User: A cysteine sits among acidic residues on one helix of this site. What is the protein around it, and what binder do we start from?

Reply: It is an HxlR family transcriptional regulator from Actinomycetes, and the site is rich in glutamate and aspartate across helices, strands and loops. Every structure and effect here comes from comparing computed models, not from measurement.

User: These are the sequences.

Target: MVTKQFEGLPEDADLRRADSLAREIFSDIANKWALLIIEALSERTLRFNELRTEVQGISHKMLTQNLRMLERNGLVEREVYPTVPPRVEYTLTEPGQGLRATVDAMCDWTQRYLRDIEAARRR

Starting antibody Fv: VH: QVQLKESGPGILQPSQTLSLTCSFSGFSSKLSSMIVSWIRQPSGKGLEWLAHILYENKKSYNPSLKSRLKISKDTSNNQVFLKITSVDTADTATYYCVQIQRQYWGQGTSVTVSS VL: DIVLTQSPGSLAVSLGQRATISCRASESVLKLYIARLHWYQQKPGQPPKLLIYRARFRDSGIPDRFSGSGSRTDFTLTINPVEADDVATYYCQQSMGYIFTFGAGTKLEIK

Structure prediction before any mutation:
């Protein structure tokens, strides 16, 4: 086995970790509900029932699962207020806002090339 | 309890720089996730959006005013700032700061640019 | 920039009747099936208050006599029935592309 050290830069290890995380996160959010939840939270702090209303057709179970996943990935922040009954709110984190900006760019790309993409998909 | 409060000079003269401060109180340690906006309203007229600051380096400006606007924040002191350079009488308005996600509005601060 | 055109500029409505305010966007405000069009109420001497977000959802605490509808470019705020407390100016606002624009406002009065 050859051990070759760059005098180098901790940046290489950081880049490898970032690439690995990117694959995990994109795998976790590669479903219709996660993207819609991210967009629903983009300019709004919302409670669970408000999210369920905005993300049409999502079940309680699917919303719970996706919110837990988004929180686990540091994309959504859950906040509990000690009211009666307790109020639970969800907000995109700073990384979550960064990811939402990436999703917006992909939507813009799709709109720019709509005819080409539709033609290809009909083949 | 959550509050936003604008502060500014009240009165200034044309060509000066308007400096506005939005101070947050009662918010949790999550200021870094907040979207904060500045919106102004001349007396008897409509609302005009000026700028957003979302997170550390993400800022957006009203394109018609962009060359004159600078938004920034100081998370350690829970403040957001707006500067407007080279003011004239058209900049006379009530200025609001807004936390967008929860729709918390300050009461507004009146600014008059007198000739 | 996306220009929002509100109509009418003002209206007078009897108590208990329906008020209808329209907002037309110069280009689509729809992204990922979400309309980025919102409605605010402003009473004299007060900051604006969000009523309806994303065309049709009431903000917390807003009575169900306020409703919104529309898609892409044409949007409507409906107040039914109108009550005395509804005397205010109403603004539409869009949030496409991290840039806000507002309509010019519609003043509602009781006749």
């Amino acid at each position: 086995m050859v051990t070759k050290q760059f005098e180098g830069l901790p940046e290489d290890a950081d880049l490898r970790r970032a690439d690995s995380l990117a694959r995990e996160i994109f795998s976790d959010i590669a479903n219709k509900w996660a993207l819609l939840i991210i967009e629903a939270l983009s300019e709004r702090t919302l409670r669970f029932n408000e999210l369920r209303t905005e993300v049409q057709g999502i079940s309680h179970k699917m919303l719970t699962q996706n919110l837990r996943m988004l929180e686990r990935n540091g994309l959504v922040e859950r906040e509990v207020y000690p009211t009666v009954p307790p109020r639970v709110e969800y907000t995109l984190t700073e990384p979550g806002q960064g990811l939402r900006a990436t999703v917006d760019a992909m939507c813009d790309w799709t709109q720019r090339y709509l005819r080409d993409i539709e033609a290809a998909r009909r083949r | 309890q959550v509050q936003l409060k604008e502060s500014g000079p009240g009165i200034l003269q044309p060509s000066q720089t308007l400096s506005l401060t939005c101070s947050f109180s009662g918010f949790s340690s999550k200021l870094s996730s907040m979207i904060v906006s500045w919106i102004r309203q001349p007396s008897g007229k409509g609302l005009e959006w000026l700028a957003h600051i979302l997170y550390e380096n993400k800022k957006s400006y009203n394109p018609s005013l962009k060359s004159r606007l600078k938004i920034s924040k100081d998370t350690s002191n829970n403040q957001v700032f707006l500067k407007i350079t080279s003011v004239d009488t058209a900049d006379t308005a009530t200025y609001y700061c807004v936390q967008i996600q929860r729709q918390y509005w300050g009461q507004g601060t009146s600014v008059t640019v007198s000739s | 920039d996306i220009v929002l055109t509100q109509s009418p500029g003002s209206l007078a409505v009897s108590l208990g009747q329906r008020a209808t305010i329209s907002c037309r966007a110069s280009e689509s405000v729809l992204k990922l099936y979400i309309a980025r069009l919102h409605w605010y109420q402003q009473k004299p001497g007060q900051p604006p208050k969000l009523l309806i977000y994303r065309a049709r959802f009431r903000d917390s605490g807003i009575p169900d006599r306020f409703s919104g509808s529309g898609s892409r470019t044409d949007f409507t705020l409906t107040i039914n029935p109108v009550e005395a407390d509804d005397v205010a100016t109403y603004y539409c606002q869009q949030s496409m592309g991290y840039i806000f624009t507002f309509g010019a406002g519609t003043k509602l009065e009781i006749k």

Numbering is sequential along each chain. I'll mark binder residues heavy or light, so unmarked residues are the target's. True or false: light Lys31Arg, in CDR-L1, weakens binding.

Reply: False; predicted binding barely shifts. The lysine forms a salt bridge with Asp108. Arginine's broader charged group keeps it, adds one to Asp104 and rests against Cys107, the helix cysteine. The extra contacts bring no clear gain, so the starting design remains the current lead.

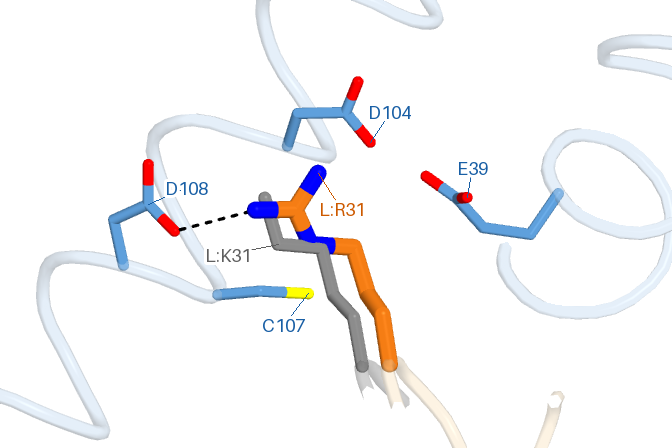
Light Lys31Arg near Glu39, Asp104, Cys107 and Asp108, with the old side chain gray, the new one orange and target residues blue. Throughout, dashed lines are the polar contacts of just the one model drawn; the text goes by what most predictions agree on, which may be fewer bonds.

User: Characterise the effect of light Tyr53Phe, in the framework.

Reply: Neutral: modelled binding is essentially unaltered. Tyrosine lies against Arg44 and Leu46, while phenylalanine keeps only Arg44. Elsewhere, light Lys31 gains a salt bridge to Asp104 and heavy Gln101 loses its packing against Thr45. The hydroxyl seems dispensable, and the mutation is not kept.

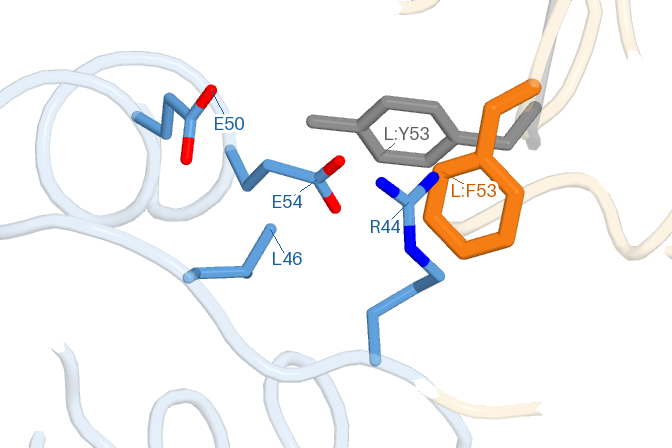
Light Tyr53Phe beside Arg44, Leu46, Glu50 and Glu54.

User: Does heavy Arg102Ala, in CDR-H3, make this a weaker binder?

Reply: Yes, it is predicted to be weaker. Arginine lies along Thr45 and reaches the target's strands, forming salt bridges with Glu79 and Glu89 and a hydrogen bond with Tyr81. Alanine only grazes Thr45. Heavy Ser28 also loses its hydrogen bond to Glu79, though heavy Gln101 gains a backbone hydrogen bond with Arg44. A methyl group offers this acidic patch neither reach nor charge, which probably explains the drop. Arginine stays.

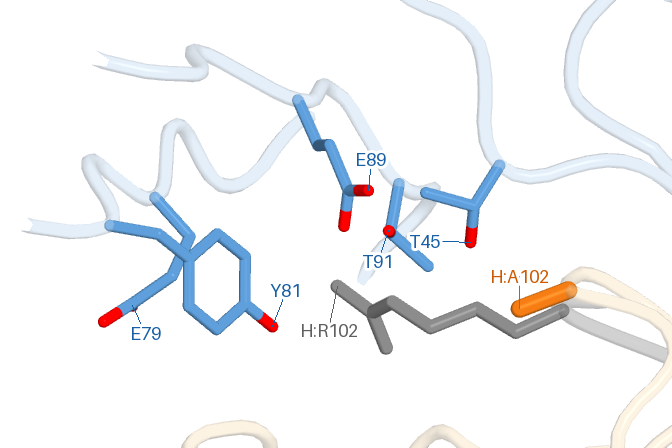
Heavy Arg102Ala with Thr45, Glu79, Tyr81 and Glu89.

User: In what direction, if any, would light Phe57Ile in CDR-L2 move binding?

Reply: In neither; the prediction stays put. The ring covers Thr53 and Glu54 on a helix, whereas the smaller isoleucine meets only Glu54. Heavy Gln101 also eases off Thr45. The ring's extra coverage appears to matter little, and the current lead is unchanged.

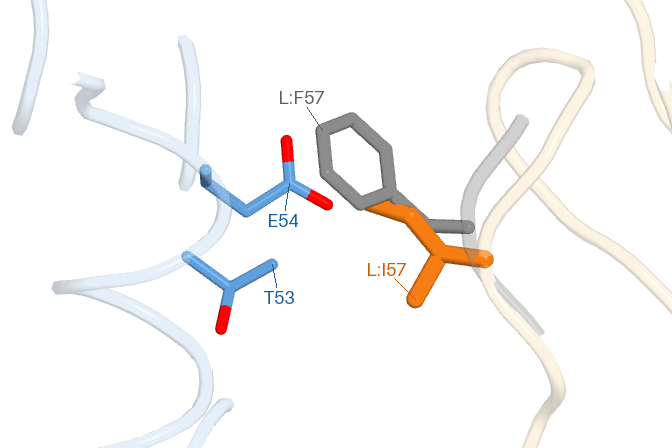
Light Phe57Ile next to Thr53 and Glu54.

User: Would you expect light Leu30Trp, in CDR-L1, to help engage the target?

Reply: No, computed engagement seems unaffected. Leucine has no consistent contact with the target, and even tryptophan merely brushes Gln111. The position is probably too peripheral for added bulk to count, so leucine stays.

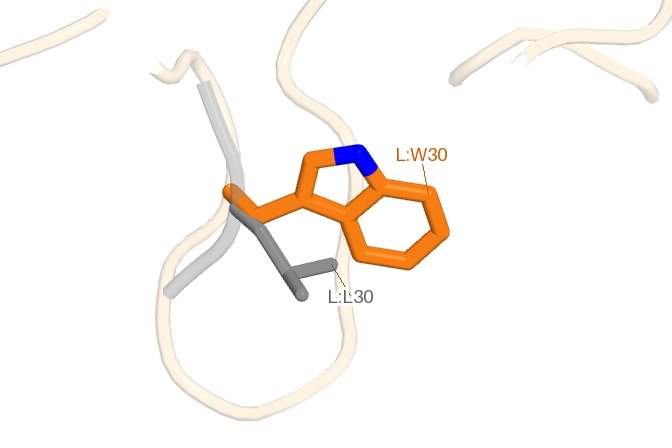
Light Leu30Trp, with no target residue close enough to be drawn.

User: Before I put heavy Arg102Lys on the order sheet, does it hurt binding?

Reply: No, it is predicted to be essentially neutral. Lysine preserves the contact with Thr45, the hydrogen bond to Tyr81 and the salt bridge to Glu89, but not the one to Glu79. Heavy Ser32 gains a hydrogen bond to Glu94. Set beside the alanine mutant, this suggests that a long, positive side chain matters more than arginine itself. The current lead keeps arginine.

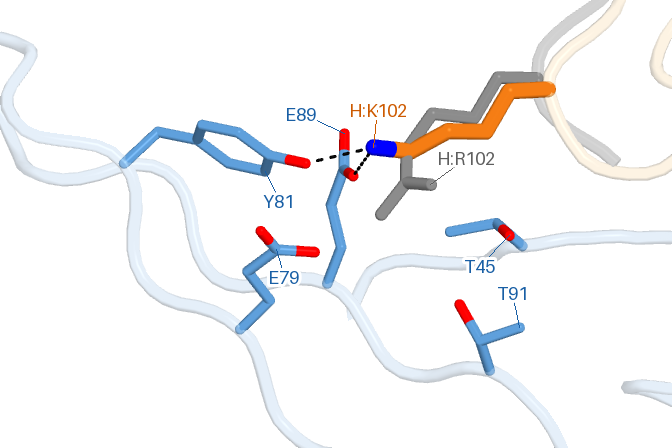
Heavy Arg102Lys with Thr45, Glu79, Tyr81 and Glu89.

User: True or false: light Ser95Glu, in CDR-L3, weakens binding.

Reply: False; modelled binding hardly moves. Serine hydrogen-bonds to Glu43 in a target loop. Glutamate loses that bond and sets its negative charge against the same residue, while heavy Gln101 loses packing with Thr45. Repulsion might be expected, and the contacts don't explain the tolerance. Serine is retained.

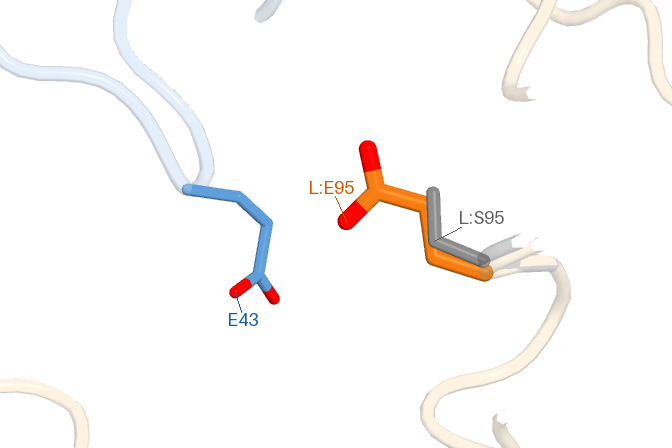
Light Ser95Glu beside Glu43.

User: How would you characterise light Tyr53Leu?

Reply: Neutral, by prediction. Like phenylalanine, leucine holds Arg44 and gives up Leu46. Backbone hydrogen bonds appear between heavy Glu56 and Glu94 and between heavy Gln101 and Arg44, while heavy Gln101 again loses packing with Thr45. An aromatic ring seems unnecessary here, but the current lead stands.

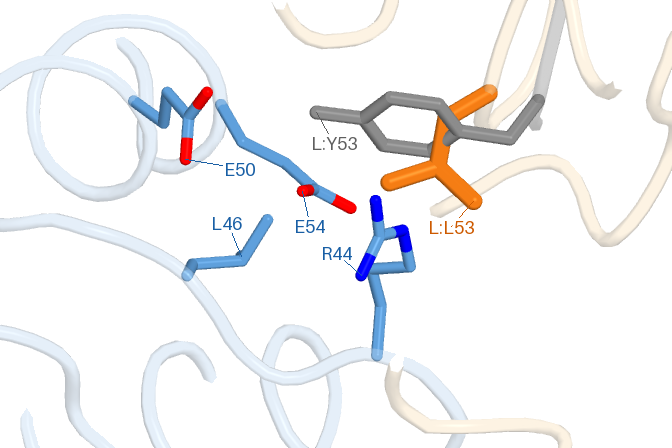
Light Tyr53Leu beside Arg44, Leu46, Glu50 and Glu54.

User: Does heavy Ser33Asn, in CDR-H1, make this a weaker binder?

Reply: No, a stronger one in the prediction. Serine simply rests against Thr93. Asparagine keeps that contact and hydrogen-bonds to Glu77 on a strand and to the backbone of Glu94 at the start of a helix. Its longer amide can both donate and accept hydrogen bonds, which likely lets it link these polar groups. Elsewhere, light Tyr98 gains contact with Ala101 and heavy Tyr55 leaves Gln97. This mutant becomes the current lead.

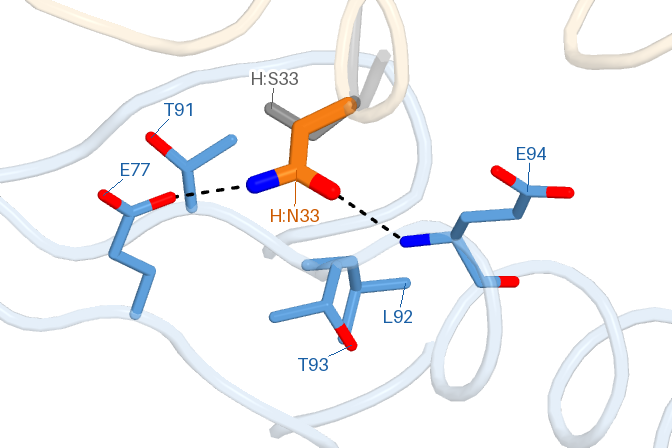
Heavy Ser33Asn with Glu77, Thr91, Leu92, Thr93 and Glu94.

User: On that background, which way would light Lys31Arg move binding?

Reply: Neither way; computed binding holds level. Arginine again adds a salt bridge with Asp104 and contact with Cys107 to the existing Asp108 pairing. Exposed salt bridges compete with water, which may limit their value. Lysine stays.

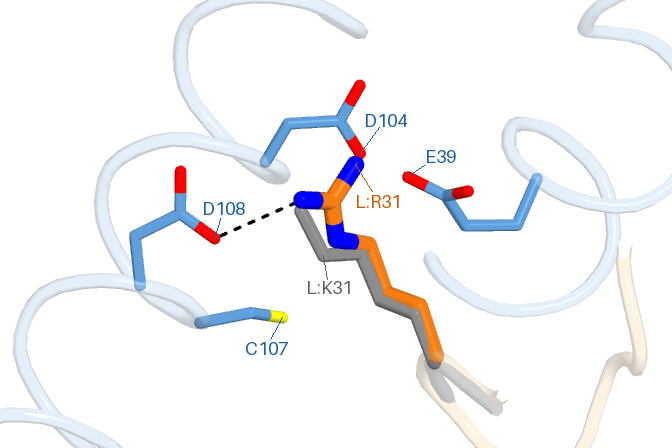
Light Lys31Arg near Glu39, Asp104, Cys107 and Asp108.

User: Would you expect heavy Tyr55Asn, in CDR-H2, to help?

Reply: No, predicted engagement is about the same. Tyrosine leans on Glu94. Asparagine stays against it and adds a hydrogen bond, and heavy Leu54 now touches Glu94 too. These contacts may simply compensate for the missing ring. The mutation is not carried forward.

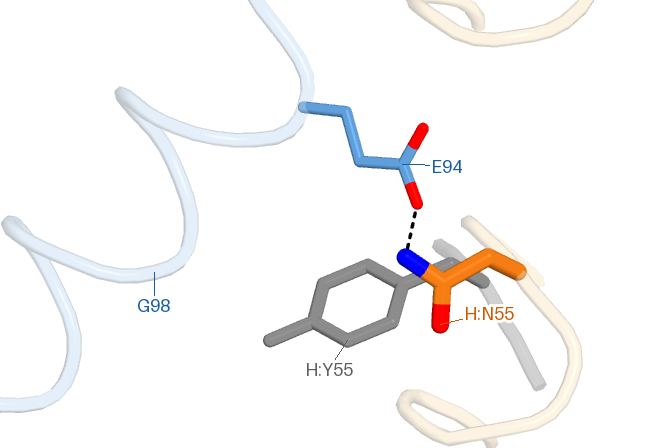
Heavy Tyr55Asn beside Glu94 and Gly98.

User: Before I order light Phe57Tyr, does it hurt binding?

Reply: No, it is expected to be neutral. Either ring sits against Thr53 and Glu54, and the added hydroxyl finds no steady hydrogen bond with the target. As with isoleucine, the position looks permissive. Phenylalanine stays.

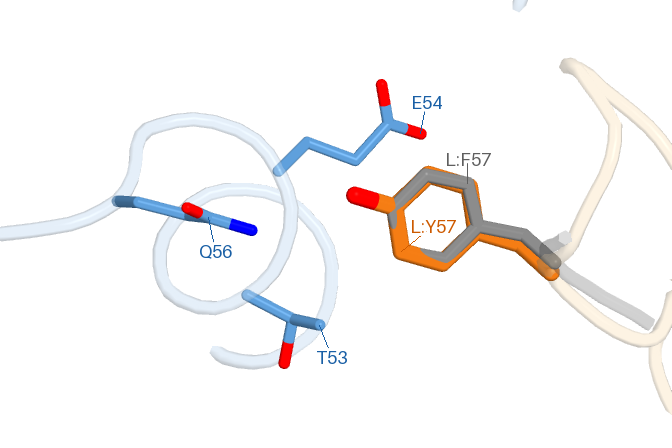
Light Phe57Tyr next to Thr53, Glu54 and Gln56.

User: True or false: heavy Ser32Ala, in CDR-H1, weakens binding.

Reply: False; the prediction barely changes. Serine and alanine both only skim Glu94, so the hydroxyl apparently contributes little. Heavy Tyr55 gains contact with Gln97 and Gly98 without a clear benefit, and the current lead is unchanged.

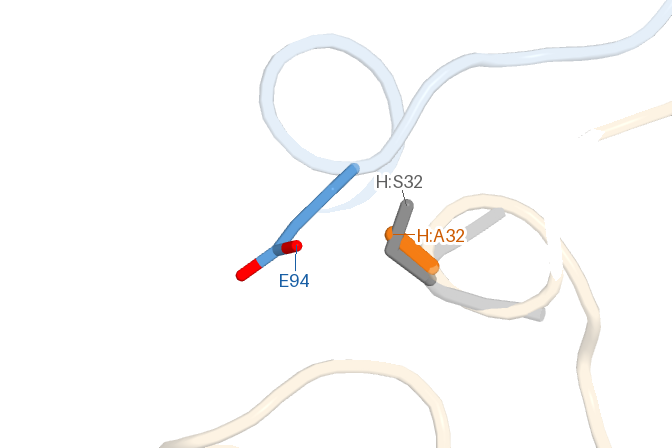
Heavy Ser32Ala near Glu94.

User: Characterise the effect of light Leu32Pro, in CDR-L1.

Reply: Neutral: modelled binding is much the same. Leucine nestles against Glu39 and Cys107, while proline scarcely reaches Glu39, and light Tyr98 loses Ala101. The contacts don't explain why these losses cost so little. Leucine remains.

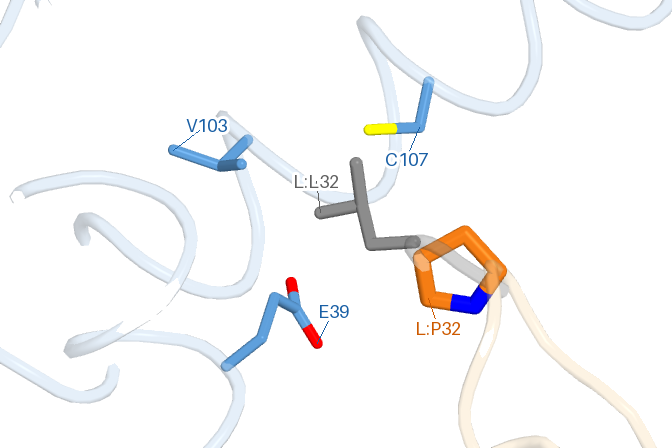
Light Leu32Pro with Glu39, Val103 and Cys107.

User: Does light Ile34Met, also in CDR-L1, make this a weaker binder?

Reply: No, it is predicted to be stronger. Isoleucine contacts only Glu39. Methionine reaches Leu36, Glu39 and Ala40 along one helix, and Glu54 on another. Its long, unbranched, flexible chain probably fills space that isoleucine cannot.

The neighbours adjust as well. Light Leu32 trades Glu39 for Leu35, light Lys31 comes against Glu39, and light Arg54 loses its packing and hydrogen bond with Ala40. Heavy Gln101 gains a backbone hydrogen bond with Arg44. This mutant, which also carries heavy Ser33Asn, becomes the current lead.

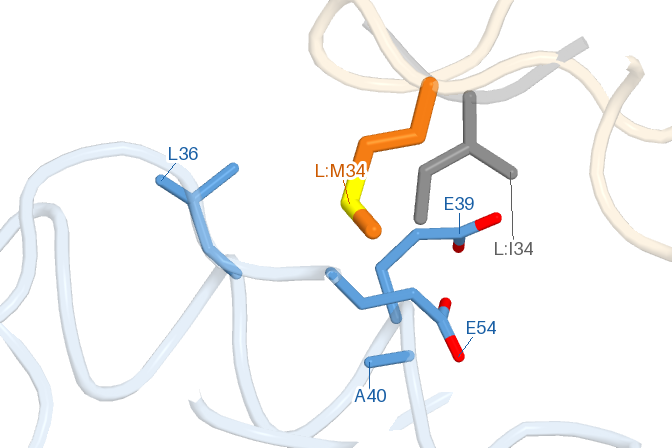
Light Ile34Met with Leu36, Glu39, Ala40 and Glu54.

User: With methionine in place, which way would light Lys31Arg move binding?

Reply: Predicted binding stays where it is. Lysine now already touches Glu39 and Cys107 while pairing with Asp108. Arginine keeps all that and adds the Asp104 salt bridge. Either positive residue seems to serve, so lysine is kept.

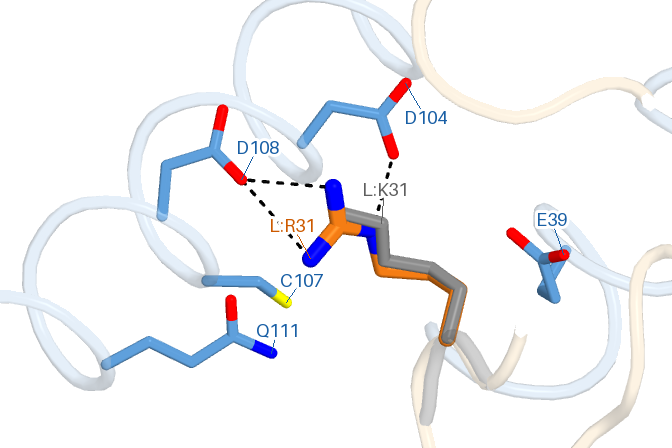
Light Lys31Arg near Glu39, Asp104, Cys107, Asp108 and Gln111.

User: Would you expect heavy Tyr55Asn to help on this background?

Reply: No, computed engagement seems unaffected. Tyrosine's packing against Glu94 gives way to a hydrogen bond from asparagine, and heavy Leu54 again moves against Glu94. It looks like an even exchange, and tyrosine stays.

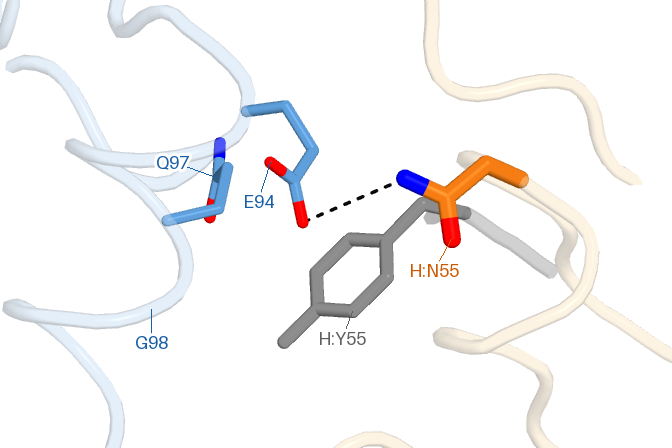
Heavy Tyr55Asn beside Glu94, Gln97 and Gly98.

User: Which design comes out best overall?

Reply: The one combining heavy Ser33Asn and light Ile34Met. It is predicted to bind far better than the starting design, though its modelled interface is only moderately confident.

Final sequence: VH: QVQLKESGPGILQPSQTLSLTCSFSGFSSKLSNMIVSWIRQPSGKGLEWLAHILYENKKSYNPSLKSRLKISKDTSNNQVFLKITSVDTADTATYYCVQIQRQYWGQGTSVTVSS VL: DIVLTQSPGSLAVSLGQRATISCRASESVLKLYMARLHWYQQKPGQPPKLLIYRARFRDSGIPDRFSGSGSRTDFTLTINPVEADDVATYYCQQSMGYIFTFGAGTKLEIK

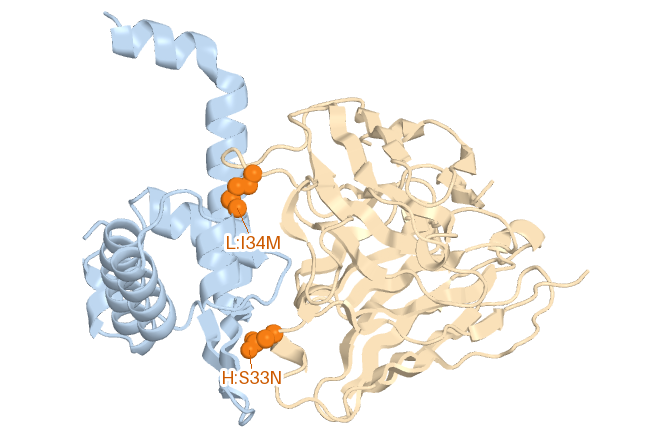
The whole final complex, with the target pale blue, the binder pale orange and the side chains that differ from the start as orange spheres.

User: So what does this target want from a binder?

Reply: The predictions favor a long, positive side chain at heavy position 102, arginine or lysine, facing Tyr81 and the strand glutamates. They favor asparagine at heavy 33, linking Glu77 to the Glu94 backbone. At light 34 they favor methionine's flexible, nonpolar reach across Leu36, Glu39, Ala40 and Glu54.

Other contacts support these in the final model, though no mutant probes them. Heavy Gln101 hydrogen-bonds backbone to backbone with Thr45, light Arg36 pairs with Glu39 and Asp104, light Arg54 with Glu39 and Glu54, and light Asp59 with Arg44.

The change to avoid is cutting heavy 102 down to a small, uncharged residue. Little predicted gain comes from bulk at peripheral light 30, arginine in place of lysine at light 31, or the swaps tried at light 32, 53, 57 and 95 and heavy 32 and 55. The predictions favor keeping the positive anchor on the acidic strands and extending side chains where they can link neighbouring parts of the target.